Scientist: This site on an OB domain-containing protein mixes lysines and an arginine with glutamates and a greasy tyrosine-leucine patch. How does an antibody Fv satisfy them all?

Target: MDTITRFSLLSIVLGLTGLYFISNLEPELVKISEIDKTYLNKIVSTSGKVRNLYISNSSTLFLVLEENGKKIDVVMFRASNINLGKGDYVLVKGEVCLYKNKLEIIAREIKKL

Starting Fv: VH: QVQLQESGPGLVAPSQSLSITCTVSGFSLTFYDVNWVRQPPGKGLEWLGMIWDDGATSYNSALKSRLSISKDNSKSQVFLKMNSLHTDDTARYYCARADSENMEYWGQGTTLTVSS VL: DIVLTQSPASLSASVGETVTITCRASGNIYDWLAWYQQKQGKSPQLLVYYGSNLADGVPSRFSGSGSGTQYSLKINSLQPDDFGSYYCQHTFSFPFTFGGGTKLEIK

Colleague: The structures and outcomes I describe are all computed, not measured. H: and L: mark heavy and light chain residues, numbered sequentially along each chain; target residues have no prefix. Each variant is compared with the parent sequence, the best so far.

Scientist: What does L:F92D do?

Colleague: Predicted binding is greatly reduced. This CDR-L3 phenylalanine rests against Y89, and with aspartate there is no reliable pose. A small charged group is probably a poor substitute for ring packing.

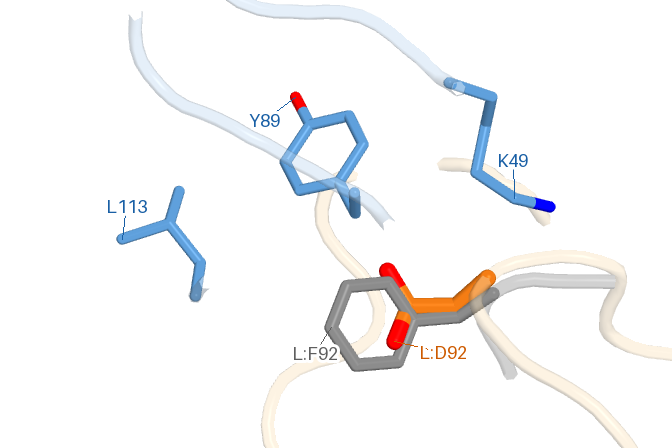
L:F92D overlaid on the parent pose, with the old side chain gray, the new one orange, and target K49, Y89 and L113 blue. Throughout, dashed lines are the polar contacts of just the one model drawn; some don't hold up in repeat predictions, and the text doesn't count them.

Scientist: And L:Y30F?

Colleague: That reduces predicted binding. The CDR-L1 tyrosine lies against Y89 and L113. Phenylalanine lacks only the hydroxyl, so that group seems useful, though the variant's pose is too uncertain to show why.

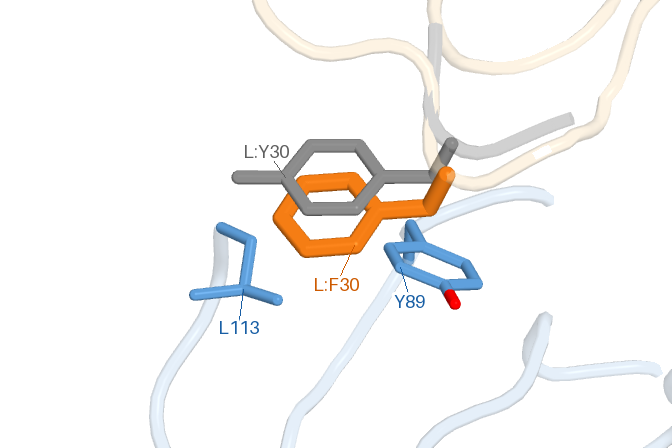
L:Y30F with target Y89 and L113.

Scientist: What about L:Y50Q+L:T91E?

Colleague: Predicted binding is sharply reduced, and the placement becomes doubtful. In the parent sequence, L:Y50 of CDR-L2 hydrogen-bonds to E67 and packs against E67 and N68, while L:T91 makes a backbone hydrogen bond to K49. Either swap could be responsible.

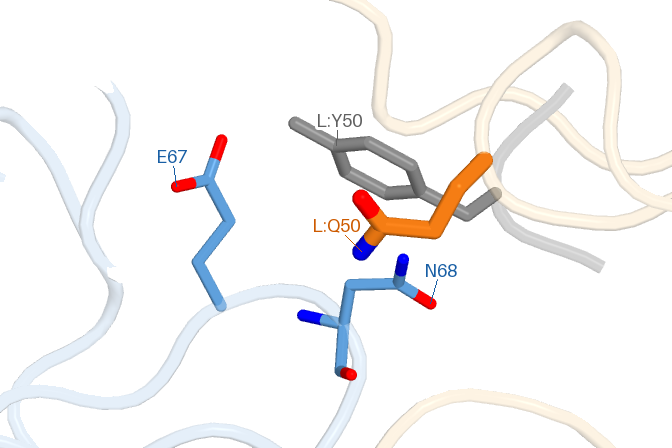
L:Y50Q with target E67 and N68.

Scientist: How does H:E101D fare?

Colleague: Predicted binding is improved, and this becomes the parent sequence. The CDR-H3 glutamate forms a salt bridge with K49; aspartate pairs with both K49 and R51. The shorter side chain may position its charge better, although the H:D53 bridge to R51 and the H:A56 contact with K86 disappear.

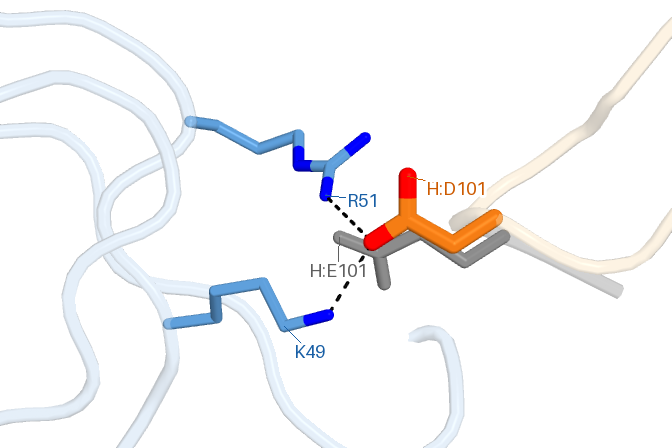
H:E101D with target K49 and R51.

Scientist: What happens with H:W52D+L:Y30W?

Colleague: They greatly reduce predicted binding, leaving no trustworthy pose. H:W52 in CDR-H2 spreads across R51, K86 and G87, a surface aspartate cannot cover. Tryptophan at L:30 might also crowd Y89 and L113, but the effects cannot be separated.

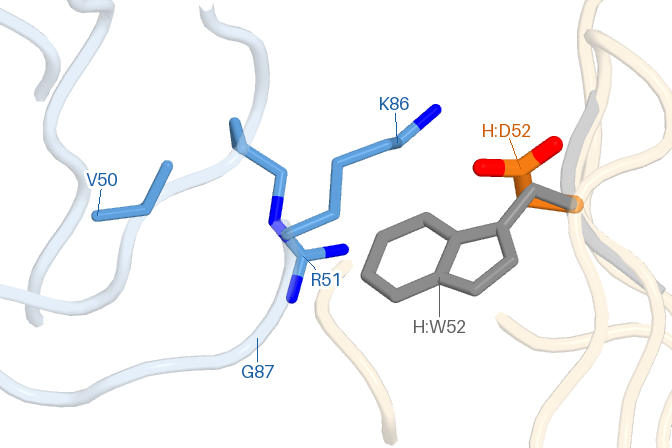
H:W52D overlaid on the parent pose, with target V50, R51, K86 and G87.

Scientist: And H:D54Q?

Colleague: Predicted binding is much reduced. This CDR-H2 aspartate forms a salt bridge with K86, and the glutamine variant cannot be placed with confidence. Glutamine is longer and neutral, so charge, reach or both may matter.

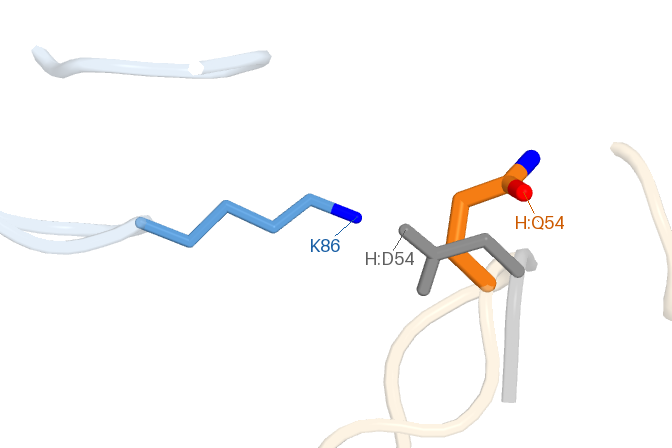
H:D54Q with target K86.

Scientist: What comes of L:W32Y+L:F92M?

Colleague: Reduced predicted binding. L:W32 in CDR-L1 contacts K49, E67 and Y89; the smaller tyrosine loses E67, while methionine at L:92 still meets Y89. Elsewhere, L:Y30 loses L113, R51 trades H:D101 for H:D53, H:A56 regains K86, and H:D99 approaches the like-charged E66. Thinner packing and repulsion may both contribute.

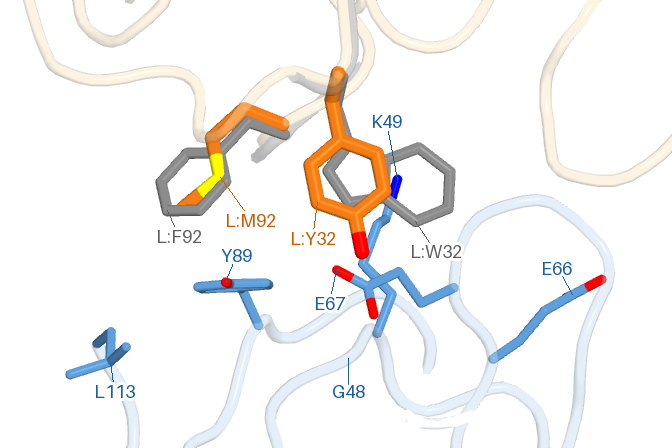
L:W32Y+L:F92M with target G48, K49, E66, E67, Y89 and L113.

Scientist: How about H:D101E+L:D31S?

Colleague: Predicted binding is strongly reduced, with an uncertain pose. The heavy swap removes the aspartate bridging K49 and R51 and restores the less favored glutamate. L:D31 in CDR-L1 has no consistent target contact, and its share of the loss is unclear.

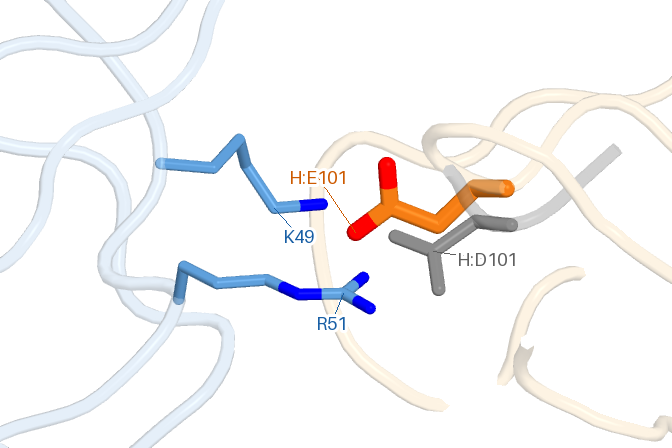
H:D101E with target K49 and R51.

Scientist: What does L:W32M do?

Colleague: It greatly reduces predicted binding. Methionine keeps K49 and Y89 but loses E67, and the hydrogen bond from L:N53 to N68 goes too. R51 again switches from H:D101 to H:D53, H:A56 regains K86, and H:S100 bonds to the G69 backbone. Those gains apparently cannot replace a broad, rigid ring.

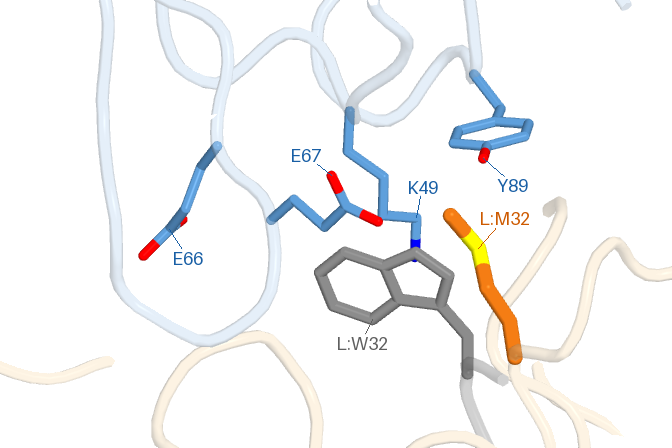
L:W32M with target K49, E66, E67 and Y89.

Scientist: And H:S100Y+L:F96Q?

Colleague: Predicted binding is heavily reduced, and no dependable pose emerges. H:S100 in CDR-H3 hydrogen-bonds to E66, where tyrosine may be too bulky. L:F96 in CDR-L3 only grazes K49 but could support the neighboring loops, so neither swap can be singled out.

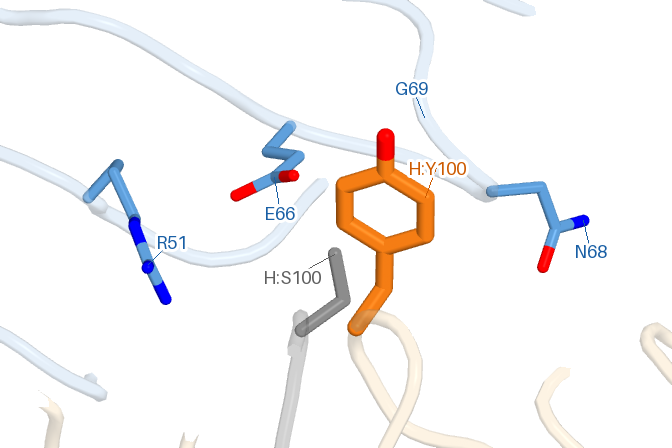
H:S100Y with target R51, E66, N68 and G69.

Scientist: What about H:D99E+L:D31N?

Colleague: The pair improves predicted binding, and both swaps join the parent sequence. Neither position, in CDR-H3 and CDR-L1 respectively, touches the target consistently before or after. H:A56 regains K86, while H:D101 loses R51. These contacts do not explain the gain; removing a negative charge from the light chain, which faces E67, might help.

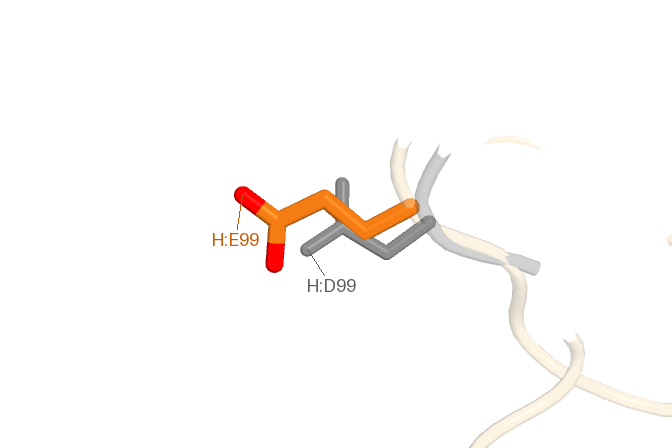
H:D99E, with no target residue close enough to draw.

Scientist: How does L:W32L+L:F92V fare?

Colleague: Predicted binding is greatly reduced. L:W32 now covers K49, E66, E67 and Y89, whereas leucine reaches only Y89. Valine at L:92 keeps its Y89 contact. Hydrogen bonds form from H:S100 to the G69 backbone and from L:T91 to K49, but L:N53 loses N68. As with L:W32M, lost aromatic surface is a likely cost.

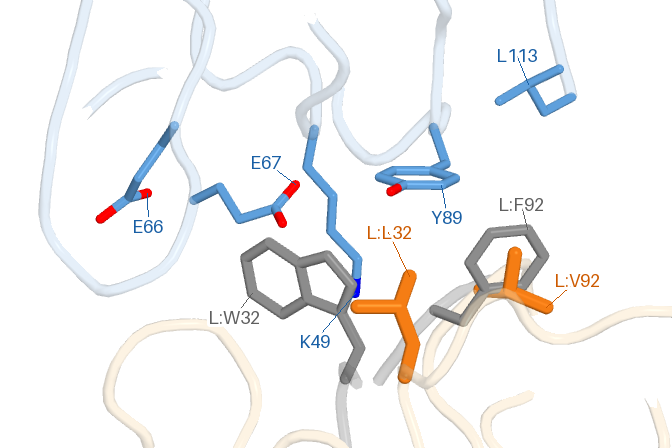
L:W32L+L:F92V with target K49, E66, E67, Y89 and L113.

Scientist: And L:N53L+L:F94S?

Colleague: That variant has much reduced predicted binding and an unreliable pose. Leucine cannot make the hydrogen bond that L:N53 in CDR-L2 offers N68. Serine also removes a CDR-L3 ring that brushes K86 and G87. Either loss could matter.

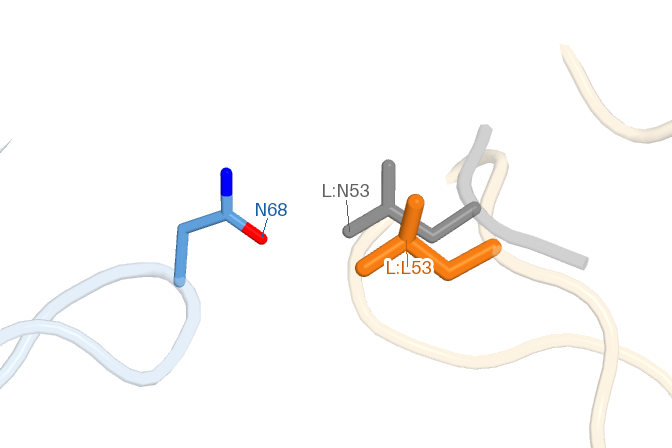
L:N53L with target N68.

Scientist: What happens with H:A56D+L:I29V?

Colleague: Predicted binding is improved, and both swaps are carried forward. The CDR-H2 alanine merely rests against K86; aspartate forms a salt bridge with it, alongside H:D54. That is a plausible cause, but L:I29V could contribute by shaping CDR-L1, even though neither residue there holds a target contact.

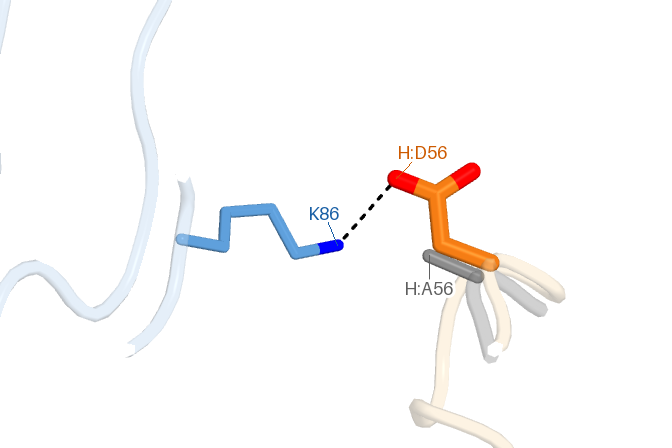
H:A56D with target K86.

Scientist: What about H:D54R?

Colleague: It sharply reduces predicted binding, leaving the pose unresolved. Arginine replaces a salt-bridge partner of K86 with a long, positive side chain that probably repels it.

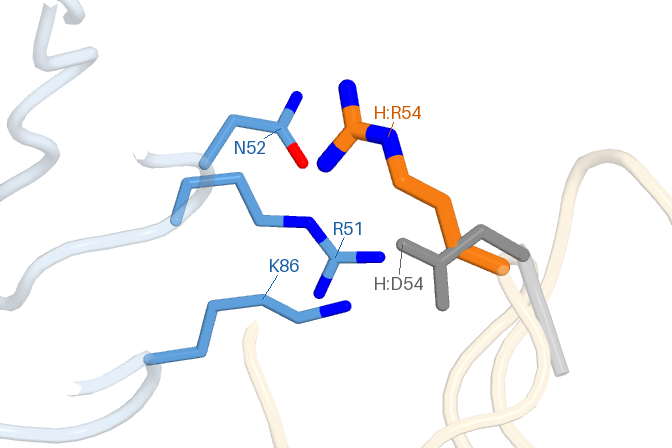
H:D54R overlaid on the parent pose, with target R51, N52 and K86.

Scientist: And H:D54E+L:Y50D?

Colleague: Predicted binding is greatly reduced, without a credible pose. Glutamate keeps the charge facing K86 but may overreach. Aspartate at L:50 removes the ring lying against E67 and N68 and would put an acid beside E67. The variant does not separate these explanations.

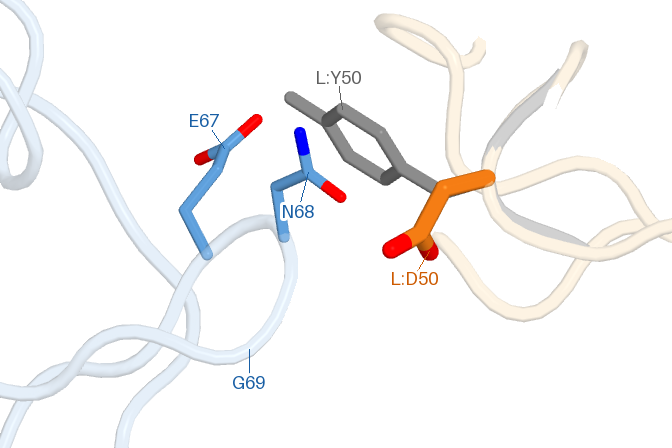
L:Y50D overlaid on the parent pose, with target E67, N68 and G69.

Scientist: Which variant ranks highest overall?

Colleague: The one carrying H:A56D+H:D99E+H:E101D+L:I29V+L:D31N. Its predicted binding is greatly improved over the start, and its interface is modelled with confidence.

Its sequence: VH: QVQLQESGPGLVAPSQSLSITCTVSGFSLTFYDVNWVRQPPGKGLEWLGMIWDDGDTSYNSALKSRLSISKDNSKSQVFLKMNSLHTDDTARYYCARAESDNMEYWGQGTTLTVSS VL: DIVLTQSPASLSASVGETVTITCRASGNVYNWLAWYQQKQGKSPQLLVYYGSNLADGVPSRFSGSGSGTQYSLKINSLQPDDFGSYYCQHTFSFPFTFGGGTKLEIK

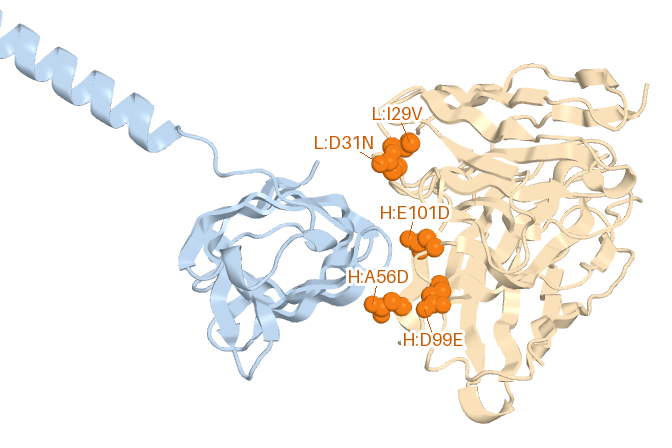
The whole final complex, with the target pale blue, the binder pale orange, and side chains that differ from the start as orange spheres.

Scientist: So what does this target want from a binder?

Colleague: The predictions favor short acids on the heavy chain facing the target's positive charges: H:D33 and H:D53 at R51, H:D54 and H:D56 at K86, and H:D101 at K49. They also favor broad aromatic packing, with H:W52 across R51, K86 and G87, L:W32 across K49, E66, E67 and Y89, and L:Y30 and L:F92 against Y89. Toward E66, E67 and N68, they favor neutral hydrogen-bonding side chains: H:S100, L:Y50 and L:N53.

Single swaps support the choices at H:54, H:101, L:30, L:32 and L:92; the rest lean on paired swaps or contacts alone. The predictions argue against shrinking the aromatics or turning them into acids, dropping the L:Y30 hydroxyl, and neutralizing or reversing the charge facing K86.